Client: A phenylalanine on one of the target's helices touches all three CDR loops of my starting nanobody. The target is a JAB domain-containing protein from Pseudomonadota.

Target: MMSFQLAAKQHALEQAPKESCGIVVNDEYYPCLNIADTPEDNFSIHPKDFLRARSKGKLQYIVHSHPLGQPVSEPDIIACKNTKIKWYIYLNTTDEWLIINP

Starting nanobody: EVQLVESGGGLVQAGGSLGLSCSASGLIFEVRIMGWYRQAPGKQREFVARIWTEDNIDYADTVKGRFTISRDNAKNTVYLQMNSLKPEDTAVYYCSSTFINQPEYWGQGTLVTVSS

Here is the predicted structure of the unmutated complex.
Amino acid sequence: MMSFQLAAKQHALEQAPKESCGIVVNDEYYPCLNIADTPEDNFSIHPKDFLRARSKGKLQYIVHSHPLGQPVSEPDIIACKNTKIKWYIYLNTTDEWLIINP
Amino acid sequence: EVQLVESGGGLVQAGGSLGLSCSASGLIFEVRIMGWYRQAPGKQREFVARIWTEDNIDYADTVKGRFTISRDNAKNTVYLQMNSLKPEDTAVYYCSSTFINQPEYWGQGTLVTVSS
């Protein structure tokens, strides 16, 4: 498991039952505030957290969690395609990682 | 209120060039993935180009090498430079804006007509 996955998993466990979210910049995980209207079912990255983290270097991955082990959603697939970067999803219930390739 | 306003559409002869722009307001432009789509009469809207950063740009195969997307974050504006235009490029061109899982916003469109 990469070091960013350890930090992202810790963030996901701390945020449950809300979805955690953040980004990986220069191999380091930066937690971001989830500002979705229904954060237990969705995520929306706070733009200021995103800009602060992206300013640290090269954006590599988007990371979020599914606290109830939900499968990859169609909105996640579409959003991932739009970003042209790989996404990591942590499943709290099974301690597994899903990967969406753009 | 989020607004996306396209401009620059018009009539141009095949082989010609045209520049489109889209001015955005009501959002934090710098984080947005900005895009161009087009819709010819009676057809589905199709992807043309998308830009997140200078290092994150994508084009439809049908426009690669002819179209260039760019952005000016200081002006909250995204551009589409269209060169070597063909009659099949005739469409209403729509500006789009998205950010991760946030709602997608669309402009009203600007008509580009390429005559032979």

Consultant: That is the target's Phe50, numbering each chain sequentially rather than by an antibody scheme. All structures and changes in binding discussed here come from computation, not measurement.

Client: What do R50E and N56D do together in CDR2?

Consultant: They are predicted to be very damaging, so the starting design stays. Binder position 50 trades contact with the target's Asn82 for a salt bridge to Lys84. Asp56 loses the asparagine's hydrogen bond to the target's Thr83 backbone, and binder residues 56 to 58 all let go of Lys84. The new charge pair apparently cannot compensate.

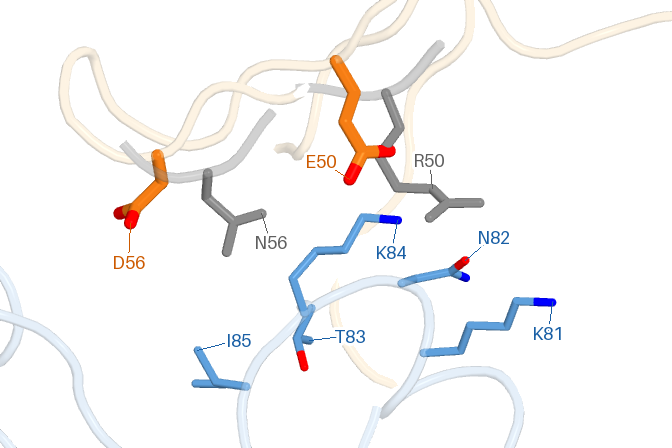
R50E and N56D near target Lys81 to Ile85, with old side chains gray, new ones orange and target residues blue. Throughout, dashed lines are the polar contacts of just the one model drawn; the text counts only contacts that most of the models share.

Client: And W52M in CDR2 with N101H in CDR3?

Consultant: This mutant is expected to enhance affinity and becomes the best design so far. Met52 keeps the target's Thr83 but gives up Phe50 and Leu59. His101 preserves the contact with target Phe43 and the hydrogen bond to Asp76, while its ring also lies against Pro75 and Asp76. That broader fit may help, but neither swap is tested alone.

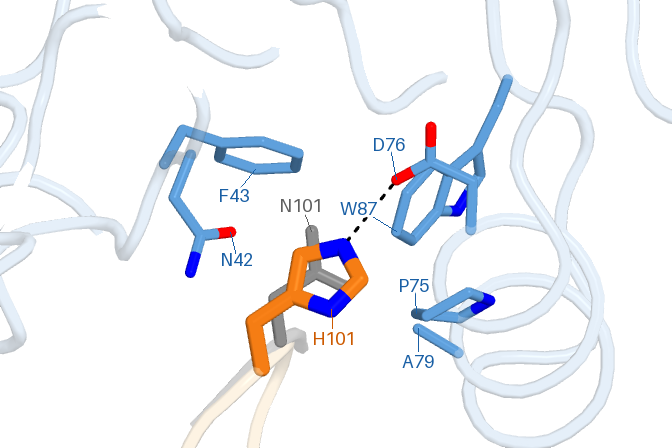
N101H among target residues including Phe43, Pro75 and Asp76.

Client: What about M52I on that design?

Consultant: It scores far below, so methionine stays. Isoleucine still meets the target's Thr83, and binder Asn56 regains its hydrogen bond there, but binder Arg50 leaves target Asn82. A stiff, branched side chain may fit less well than flexible methionine, though the contacts hardly explain so large a drop.

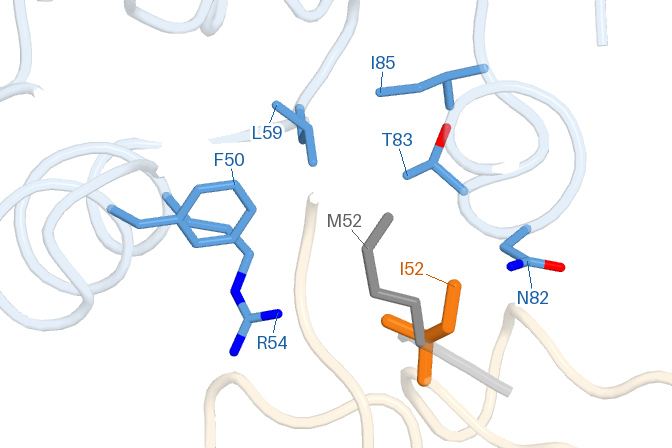
M52I with target Phe50, Leu59, Thr83 and Ile85.

Client: How does V31I in CDR1 fare with N56T?

Consultant: The pair is expected to reduce affinity and is dropped. Ile31 touches the same target residues as valine, Pro47, Phe50 and Leu51, and position 56 remains at the fringe. Extra bulk against the helix could be unwelcome, but the contacts show no clear cause.

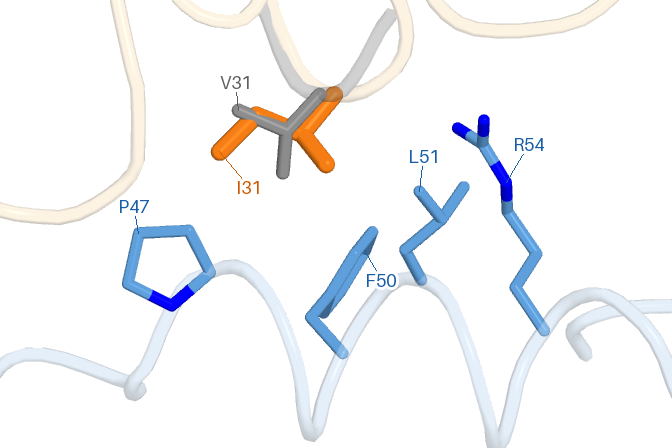
V31I beside target Pro47, Phe50 and Leu51.

Client: And I33Q, also in CDR1?

Consultant: That swap is predicted to be damaging, so isoleucine stays. Ile33 rests against the target's Asn82 and Thr83, whereas glutamine only grazes Asn82. Binder Arg50 and Asp58 also lose their hold on target Asn82 and Lys84. Despite gains elsewhere, the longer, polar side chain seems to support this patch poorly.

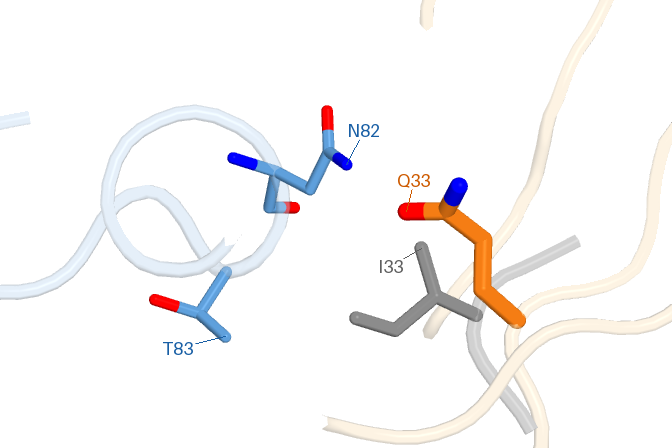
I33Q with target Asn82 and Thr83.

Client: What happens with E30D in the same loop?

Consultant: It is predicted to be tolerated, with no real gain, so Glu30 remains. The shorter acid still touches the target's Leu51 and adds a backbone hydrogen bond to Arg54. Either length appears to suit this spot.

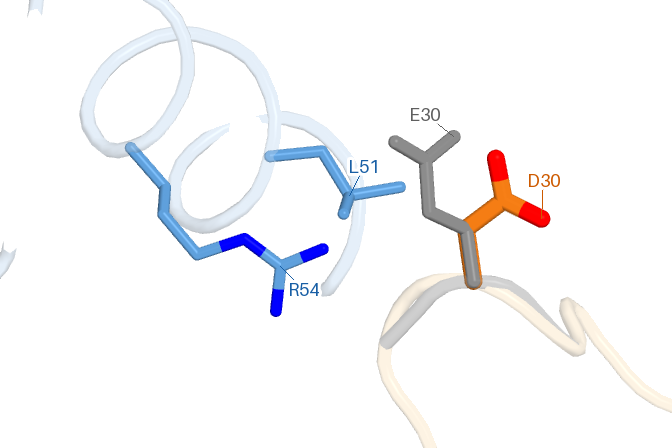
E30D beside target Leu51 and Arg54.

Client: How about F99W in CDR3?

Consultant: This mutant scores above the best design so far and replaces it. Tryptophan keeps the contact with target Phe50 and adds a hydrogen bond to the Ile45 backbone, which phenylalanine's ring cannot donate. Binder Ile100 loses target Ile62 but gains a backbone hydrogen bond to Ser44, and binder His101 reaches Asn42. The indole probably helps seat the whole loop.

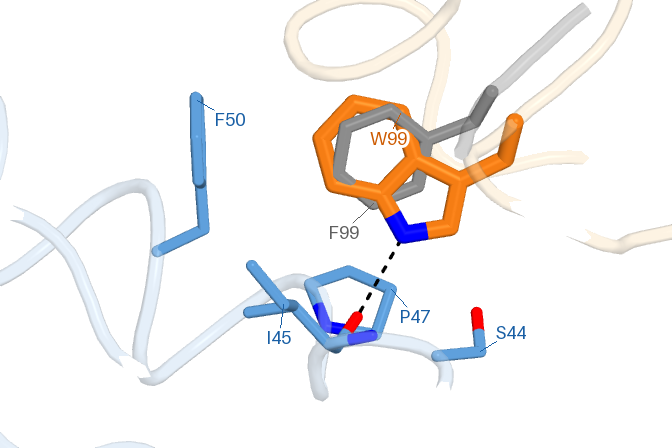
F99W with target Ser44, Ile45, Pro47 and Phe50.

Client: With Trp99 in place, what does I33T do?

Consultant: It is expected to reduce affinity and is not kept. Threonine loses steady contact with the target, while binder Arg50 leaves Asn82 and Met52 leaves Thr83. As with glutamine, the neighbors suffer too, suggesting that the hydrophobic isoleucine helps organize them.

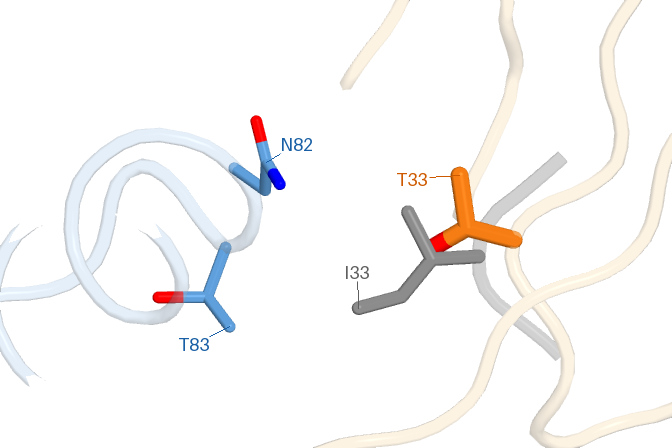
I33T with target Asn82 and Thr83.

Client: And I57V in CDR2?

Consultant: It scores about level, so Ile57 stays. Either residue only brushes the target's Lys84, so removing a methyl group probably costs little.

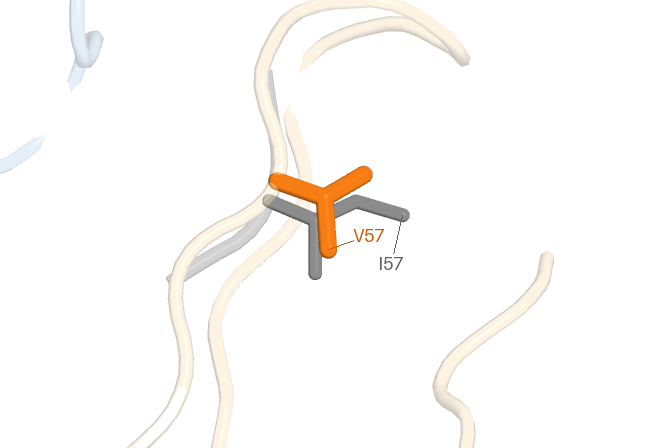
I57V, with no target residue near enough to draw.

Client: What about D55V nearby?

Consultant: Predicted affinity is essentially unchanged, and Asp55 is retained. Neither residue makes lasting contact with the target, which may be why losing the charge hardly matters.

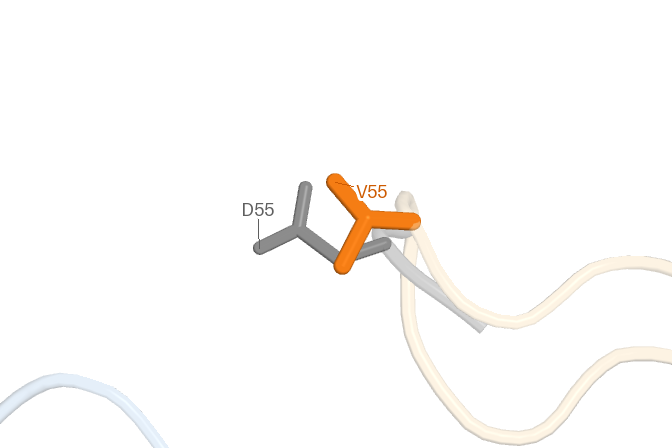
D55V, with no target residue within drawing range.

Client: Suppose I33Q comes with M52L?

Consultant: The combination is predicted to be damaging, and neither swap carries forward. Gln33 again only skims the target's Asn82, Leu52 loses methionine's contacts with Thr83 and Ile85, and binder Arg50 detaches from Asn82. Since I33Q is already unfavorable alone, leucine's share is uncertain.

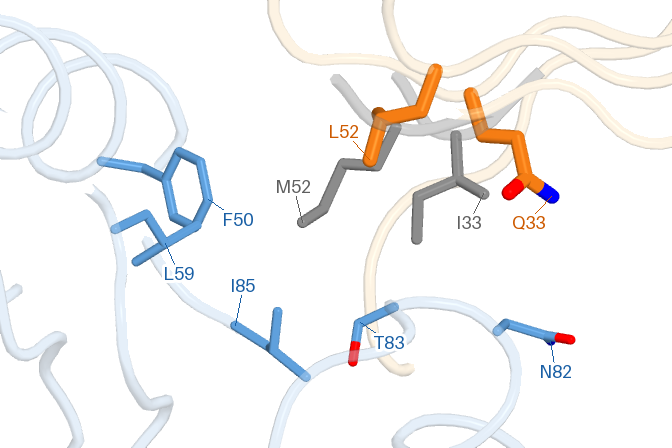
M52L and I33Q with target Phe50, Leu59, Asn82, Thr83 and Ile85.

Client: What does R50N do alone?

Consultant: It scores below the best design so far, so arginine stays. In that design, Arg50 lies against the target's Asn82 and hydrogen-bonds to it. Asparagine makes only glancing contact with Asn82 and Lys84, and binder Met52 loses target Ile85. Polarity without arginine's reach seems insufficient.

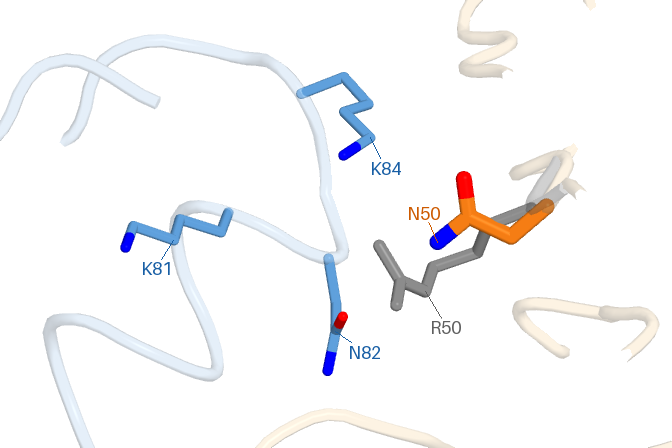
R50N near target Lys81, Asn82 and Lys84.

Client: And E30L together with Q102S in CDR3?

Consultant: Expect a large reduction in affinity, so both are dropped. Leu30 keeps the target's Leu51 but replaces Glu30's current salt bridge to Arg54 with a backbone hydrogen bond. Ser102 loses glutamine's hydrogen bond and close fit with target Ser44. Polar links weaken in both loops, and either could be responsible.

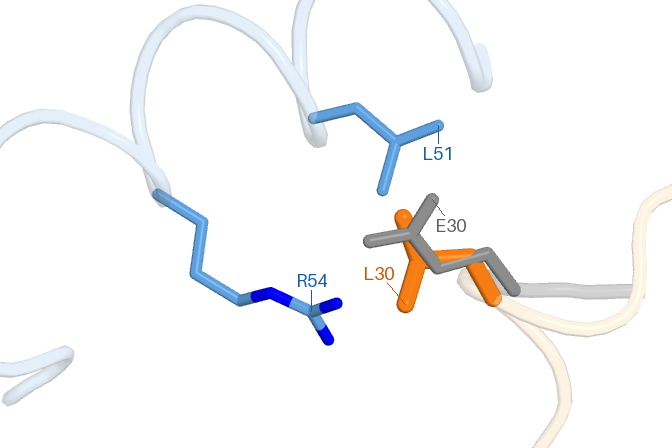
E30L beside target Leu51 and Arg54.

Client: How do R50L and D58G fare in CDR2?

Consultant: Together they are predicted to be damaging and are set aside. Leu50 touches the target's Asn82 and Lys84 but cannot make arginine's hydrogen bond, and Gly58 gives up aspartate's salt bridge to Lys84. Nonpolar contact seems a poor substitute here, though the two effects cannot be separated.

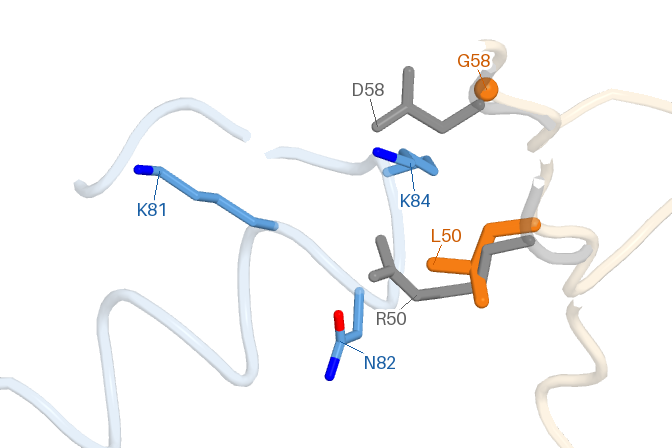
R50L and D58G near target Lys81, Asn82 and Lys84.

Client: What about V31S in CDR1?

Consultant: This swap is predicted to be advantageous and joins the best design so far. Serine keeps the target's Pro47 and Leu51, loses Phe50 and shows no new hydrogen bond, so the contacts do not explain the gain. A preference for something small would also fit the earlier isoleucine result, although that involves a second swap.

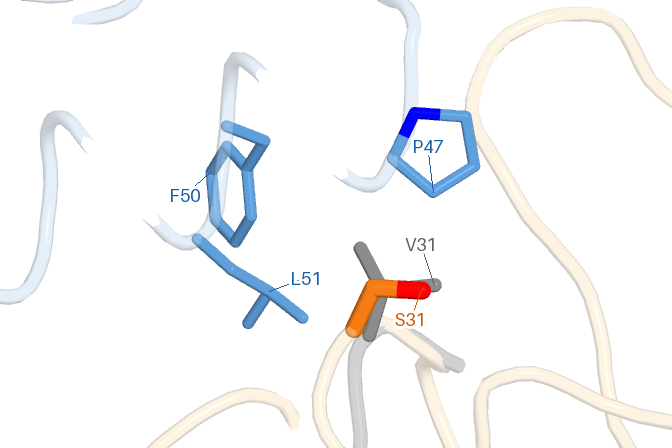
V31S beside target Pro47, Phe50 and Leu51.

Client: And W99L on that design?

Consultant: It scores far below, so tryptophan stays. Leucine still touches the target's Phe50, but the hydrogen bond to the Ile45 backbone disappears, as does binder Ile100's bond to Ser44. New contacts from binder Met52 apparently cannot compensate. Alongside the phenylalanine comparison, this suggests that hydrophobicity alone falls short.

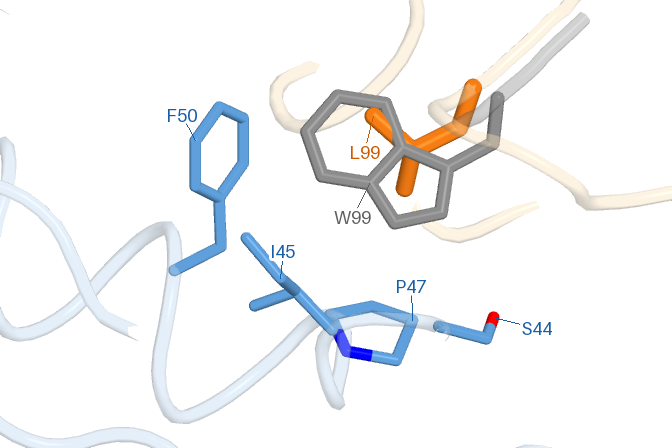
W99L with target Ser44, Ile45, Pro47 and Phe50.

Client: Which design is best overall?

Consultant: The one carrying V31S, W52M, F99W and N101H. It scores far above the starting nanobody, and its interface is predicted with confidence.

Final design: EVQLVESGGGLVQAGGSLGLSCSASGLIFESRIMGWYRQAPGKQREFVARIMTEDNIDYADTVKGRFTISRDNAKNTVYLQMNSLKPEDTAVYYCSSTWIHQPEYWGQGTLVTVSS

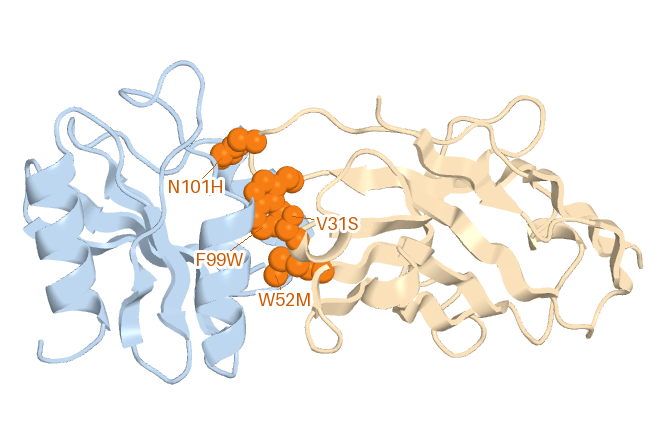
The final complex, with the target pale blue, the binder pale orange and the changed side chains as orange spheres.

Client: So what does this target want from a binder?

Consultant: In CDR3, the predictions favor Trp99, which both meets target Phe50 and hydrogen-bonds to the Ile45 backbone. Hydrophobic Ile100 covers target Phe43 and Trp87, while His101 and Gln102 bond to Asp76 and Ser44, although their individual contributions are not isolated.

Around target Asn82 to Lys84, they favor hydrophobic Ile33, long, hydrogen-bonding Arg50 and flexible Met52, probably with an acid at binder position 58. Against the target helix bearing Leu51 and Arg54, they favor a small serine at binder position 31 and accept either acid at 30.

Binder positions 55 and 57 tolerate valine. The predictions argue against polar residues at 33, shortening Arg50, isoleucine at 52, leucine at 99, and removing the polar links at 30 and 102 together.